Substitutions in a nanobody designed against the RimM PRC barrel domain

The target was the PRC barrel domain of ribosome maturation factor RimM from Albidiferax ferrireducens.

Target sequence: KDEYYWVDLIGLNVVNREGVAMGTVKELLSTGAQTVLVLEYSQDGKAQERMIPFVSVYIDEVDLPGHRILVDWQADF

Starting nanobody (VHH), numbered sequentially along the chain: DVQLVESGGGLVQPGGSLRLSCAASGFTFSDYEMSWFRQAPGKEREFIGAILKRSGSAYYADSEKGRFTISRDNSKNTLYLQMNSLRPEDTAVYYCAAISPYSKVVYGDFDYWGQGTLVTVSS

Here is the predicted structure of the unmutated complex.
Amino acid sequence: KDEYYWVDLIGLNVVNREGVAMGTVKELLSTGAQTVLVLEYSQDGKAQERMIPFVSVYIDEVDLPGHRILVDWQADF
Amino acid sequence: DVQLVESGGGLVQPGGSLRLSCAASGFTFSDYEMSWFRQAPGKEREFIGAILKRSGSAYYADSEKGRFTISRDNSKNTLYLQMNSLRPEDTAVYYCAAISPYSKVVYGDFDYWGQGTLVTVSS
Repeated sequence: KDEYYWVDLIGLNVVNREGVAMGTVKELLSTGAQTVLVLEYSQDGKAQERMIPFVSVYIDEVDLPGHRILVDWQADF
Repeated sequence: DVQLVESGGGLVQPGGSLRLSCAASGFTFSDYEMSWFRQAPGKEREFIGAILKRSGSAYYADSEKGRFTISRDNSKNTLYLQMNSLRPEDTAVYYCAAISPYSKVVYGDFDYWGQGTLVTVSS
């Protein structure tokens, strides 16, 4: 099923279709229209944030046993 | 017994400033993500921004362009919205909302909403 609890997504590793690490789910937020994953990743020793809408267009797979989310998202933007 | 009560709305002239408050009770405030929304007459409810519980960072809709600042005071269980450089198009009912970390990831649903506070920007 495609229903998930917010707490189940916190901490998952997010990777794109090319295997590039996009970050770890730090928090979630809702814009009223959609839920958004807030990821944290490190760049040159500094914490950076990335936001990916939690919708089927971008979310390919949520693998809770594997602690991973597979997304269709470009690492450079 | 969860309550979110907005206050601080009123009539303000264009270019003015206003600070809204959202007093929360009935839940562990620091565990919830908090957001501000507004709804102008005849329009859909519009996301303004959210403040994250862990980092305390605020995320804003692009339309705000740095005029609004969201903050929270966990010791007072209160969420704030500071609005500067107000324009007539900011006239709306402003709502705070809360979502639990134990909620399902569903399409745009928040667990709790306030009653709203009216902000009118007019000469």

All structures and binding outcomes here are computer predictions, not measurements.

Mutant 1. R54A, in the nanobody's CDR2, had a roughly neutral predicted effect, and the starting design remained the parent sequence. A long, positively charged side chain was cut back to a methyl group. Neither version could be placed reliably on the target, so contacts offered no explanation.

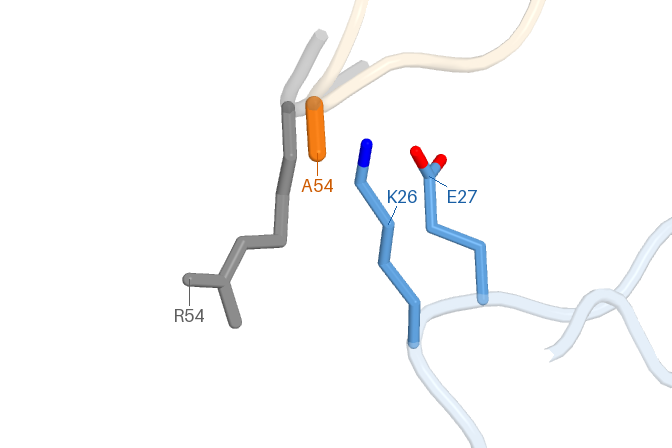
R54A near target K26 and E27, with the old side chain in gray, the new one in orange and target residues in blue. Only one of the repeated predictions is pictured each time, with dashes for its possible hydrogen bonds; a bond that most other predictions lack is treated as absent in the text.

Mutant 2. S103F, in CDR3, gave a predicted loss and was dropped. A bulky aromatic ring replaced a small polar group, but the binding geometry was uncertain both before and after, leaving the cause unknown.

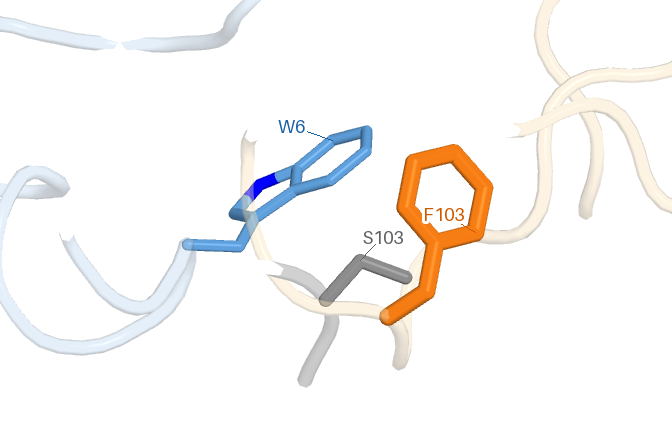
S103F beside target W6.

Mutant 3. For S100M, also in CDR3, the predicted effect was negative, and serine stayed. Methionine is longer and more hydrophobic, but there was again no dependable model of the complex to show why it fared worse.

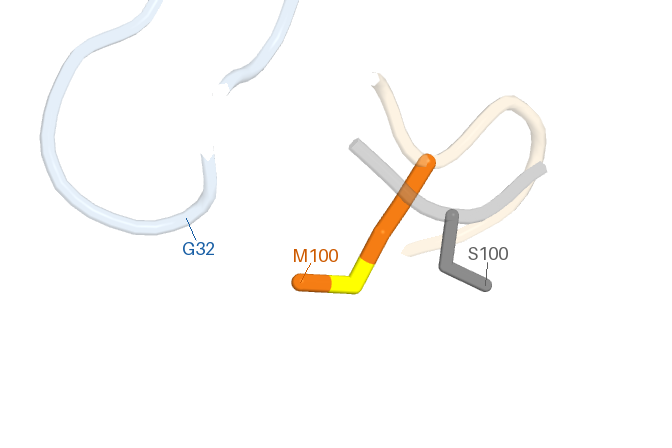
S100M near target G32, with the old binder laid onto the new pose.

Mutant 4. K53W, in CDR2, brought a predicted gain and entered the parent sequence. The nanobody now adopted a credible pose, with W53 resting against target I10. A broad, rigid indole probably covered this hydrophobic loop residue better than a flexible, charged lysine could.

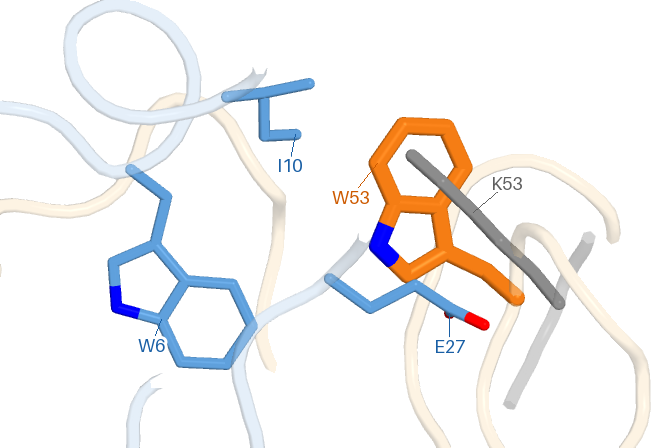
K53W with target W6, I10 and E27.

Mutant 5. Y102L, in CDR3, left predicted binding essentially unchanged and was not kept. Both side chains lay against V7 in a target helix, suggesting that this contact needed some nonpolar surface but not an aromatic ring.

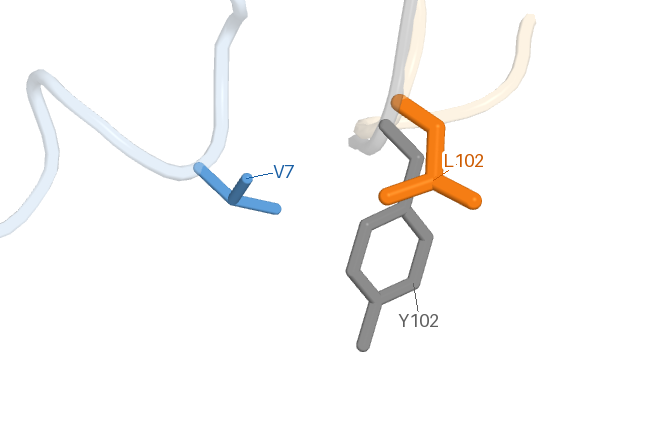
Y102L beside target V7.

Mutant 6. K104G, in CDR3, produced a large predicted gain and joined K53W in the parent sequence. Lysine had formed a salt bridge with target E3 and packed against target Y5. Glycine gave these up and made a backbone-to-backbone hydrogen bond with target W6, a role previously held by binder S103. The backbone bond to target Y4 likewise passed from binder V105 to V106. In CDR2, W53 gained contact with target W6 and E27, while R54 left target I10. Glycine's flexibility may have let CDR3 slip by one residue into a better backbone pairing, worth more than the salt bridge.

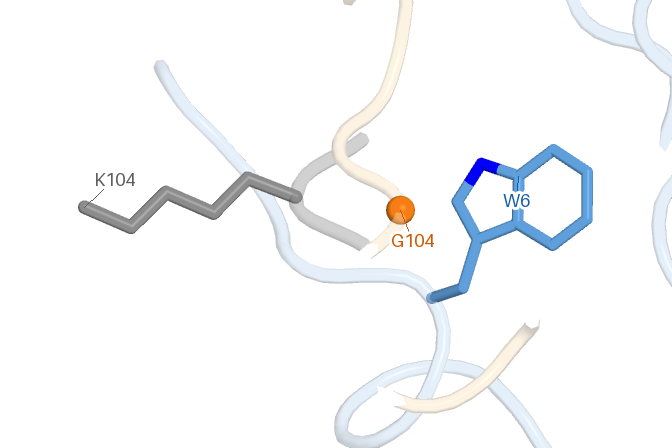
K104G near target W6, with the old binder superposed on the new pose.

Mutant 7. The predicted effect of V106L, in CDR3, was negative, so valine was retained. Leucine preserved the backbone bond to target Y4 and the packing against target Y4, T35 and F54, and it also reached target L9. However, neighboring binder Y107 lost its backbone hydrogen bond to T35 and its packing against F54. The longer side chain seemed to fit only by displacing the next residue.

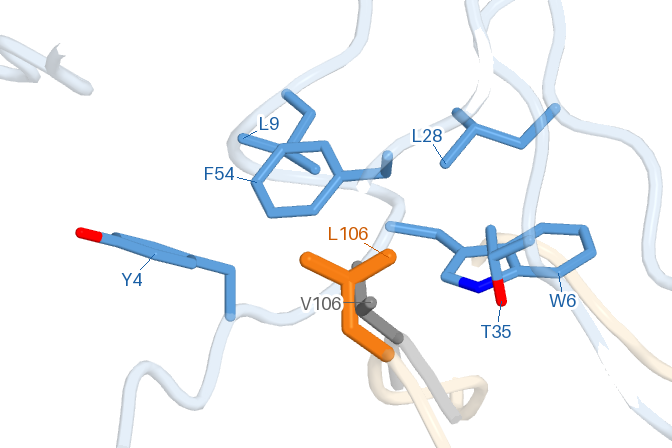
V106L among target Y4, L9, T35 and F54.

Mutant 8. L52F, in CDR2, led to a predicted loss and was discarded. Leucine had lain against target strand residues E27 and L29, and phenylalanine extended this to V38 and M51. Meanwhile, binder W53 lost touch with target W6, and binder R54 lost its hydrogen bonds with target K26 and E27. The added bulk apparently cost the neighbors more than it contributed.

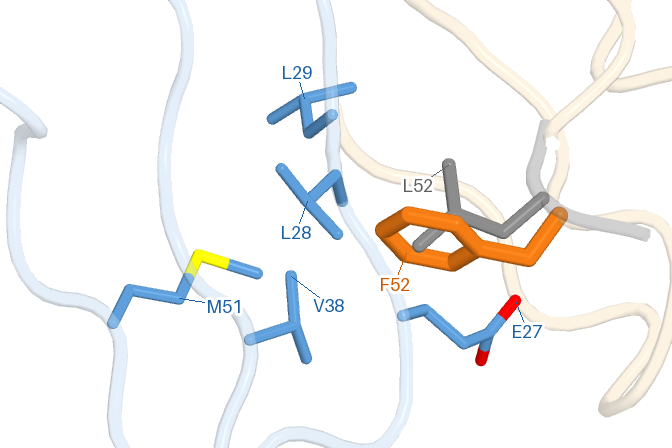
L52F with target E27, L29, V38 and M51.

Mutant 9. Y107G, in CDR3, had a positive predicted effect and was carried forward with K53W and K104G. Tyrosine had packed against target F54 and hydrogen-bonded to its backbone. Glycine kept only the bond from its own backbone to target T35. The contacts alone did not explain the gain, though removing the ring may have eased strain in the loop.

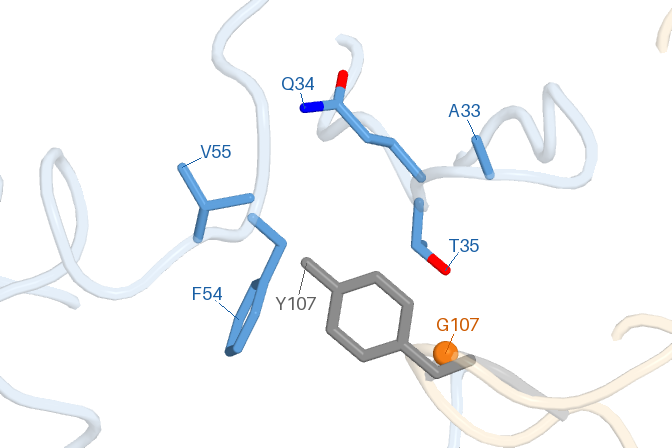
Y107G near target A33, Q34, T35, F54 and V55.

Mutant 10. With P101F, in CDR3, the result was a predicted loss, and proline stayed. Proline had rested on target W6, whereas phenylalanine lay against target V7 and I10. Binder W53 lost its packing against target W6, I10 and E27. A new backbone bond from W53 to E27 and a contact between binder L52 and target V38 did not compensate. The new ring probably competed with W53 for the same surface.

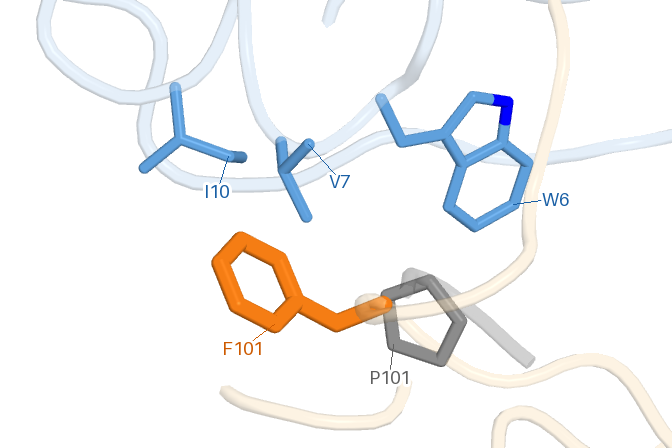
P101F with target W6, V7 and I10.

Mutant 11. W53K, which restored the starting CDR2 residue, caused a large predicted loss and was rejected. Tryptophan's packing against target W6, I10 and E27 gave way to just a backbone hydrogen bond to E27. Binder P101 gained a backbone bond with target V7, but binder E33 lost its bond to target S30, and binder Y59 no longer packed against target E49. Together with mutant 4, this suggested that the indole helped seat the wider interface.

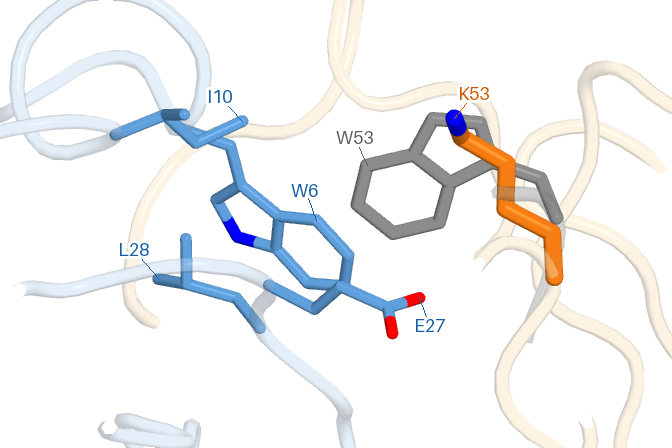
W53K among target W6, I10, E27 and L28.

Mutant 12. Y59H, in CDR2, made little difference to predicted binding, and the parent sequence stood. Histidine kept tyrosine's contacts with target L29 and M51 but lost both the packing and the hydrogen bond with target E49. By inference, the interaction with E49 contributed little.

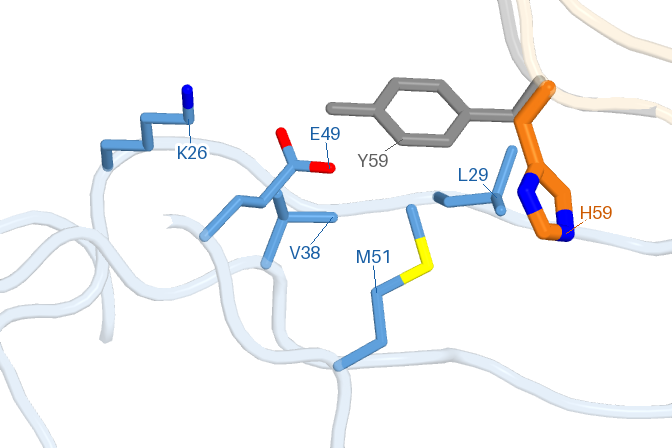
Y59H with target L29, E49 and M51.

Mutant 13. The CDR3 substitution G104A had a negative predicted effect and was set aside. Alanine touched target Y5, but the backbone bond with target W6 returned to binder S103. Although binder P101 gained a backbone bond with target V7, binder V106 lost its bond to target Y4 and its packing against Y4 and T35. Since alanine and lysine both left S103 paired with W6, even a methyl group at 104 appeared to disfavor the pairing that glycine allowed.

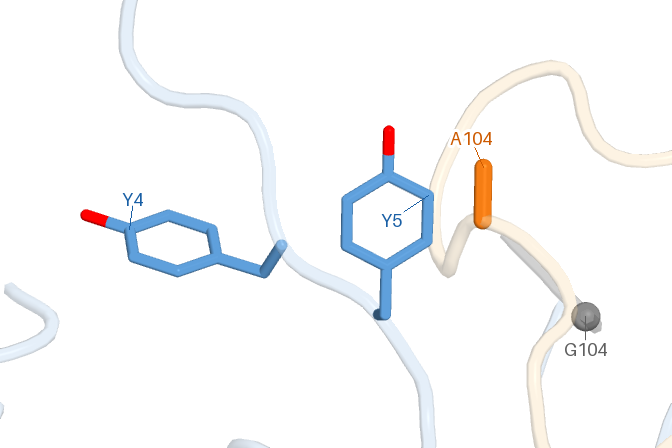
G104A near target Y4 and Y5, with the old binder laid onto the new pose.

Mutant 14. V106S, in CDR3, resulted in a large predicted loss and was not adopted. Valine's backbone bond to target Y4 and its packing against target Y4, T35 and F54 were replaced by a hydrogen bond to target E3. The backbone bond with target W6 again moved from binder G104 to S103, binder V105 left target Y5, and binder W53 stopped packing against target E27. Serine was probably too small and polar to anchor the loop in this largely hydrophobic site.

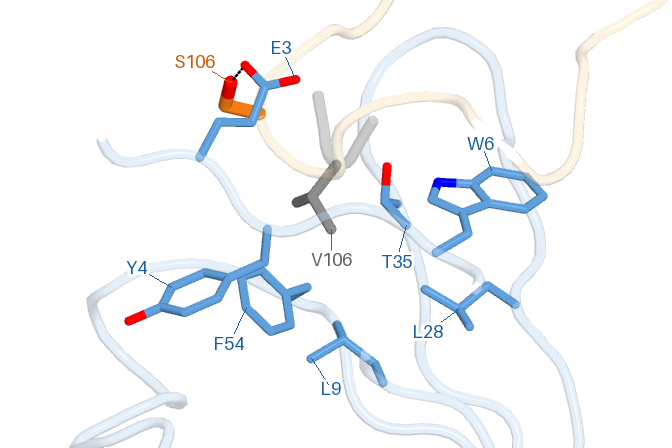
V106S with target E3, Y4, T35 and F54.

Mutant 15. Y102L, now made in the parent sequence carrying both new CDR3 glycines, was neutral in its predicted effect, and tyrosine remained. Where tyrosine had packed against target V7, leucine only grazed it, which suggested that little depended on this contact.

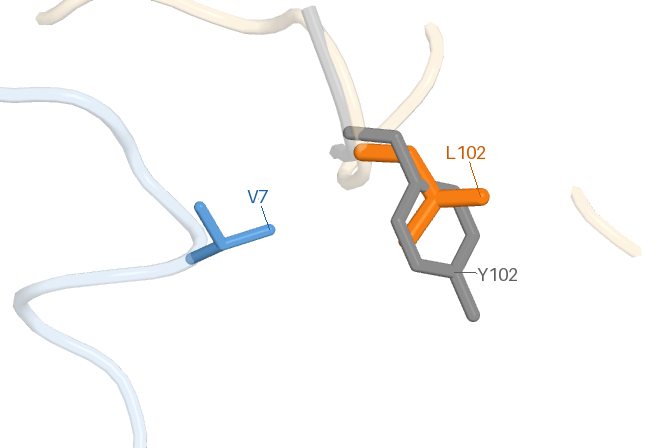
Y102L next to target V7.

Mutant 16. For V106N, in CDR3, the predicted effect was strongly negative, and the substitution was dropped. Asparagine hydrogen-bonded to the backbone of target D2 instead of sitting against target Y4, T35 and F54. As with serine, binder G104 lost its bond with target W6, and binder V105 and W53 lost packing against target Y5 and E27, respectively. Because asparagine is near valine in size, polarity or shape was the likelier cause.

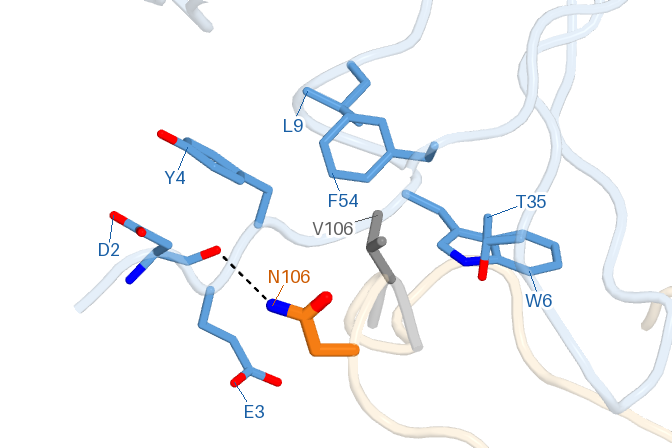
V106N among target D2, Y4, T35 and F54.

The best design combined K53W, K104G and Y107G. It showed a large predicted gain over the starting nanobody and had a confidently modelled interface.

Final sequence: DVQLVESGGGLVQPGGSLRLSCAASGFTFSDYEMSWFRQAPGKEREFIGAILWRSGSAYYADSEKGRFTISRDNSKNTLYLQMNSLRPEDTAVYYCAAISPYSGVVGGDFDYWGQGTLVTVSS

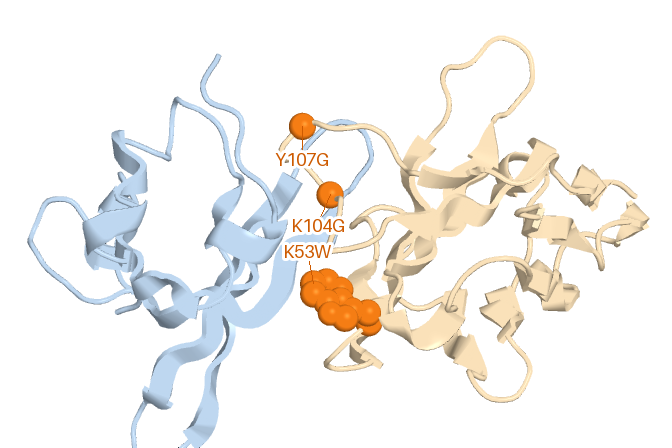
The whole final complex, with the target in pale blue, the binder in pale orange and the substitutions K53W, K104G and Y107G as orange spheres.

Against this target, the predictions favored a binder anchored through CDR2 and CDR3. Position 53 did best with tryptophan spread over target W6, I10 and E27. Position 106 favored a compact hydrophobic valine against target Y4, T35 and F54, with leucine worse and polar residues much worse. Glycine was preferred at 104, where the backbone paired with target W6, and at 107, where it bonded to target T35. Binder E33, F37, F47 and F110 also met the target stretch from L29 to G32, but their preferences went untested. Position 59 tolerated histidine, and 102 tolerated leucine.

The predictions argued against lysine at 53, a side chain at 104, polarity at 106 and phenylalanine at 52 or 101. Extra contacts at one position tended not to pay when they disturbed W53 or the backbone bonds between CDR3 and the target.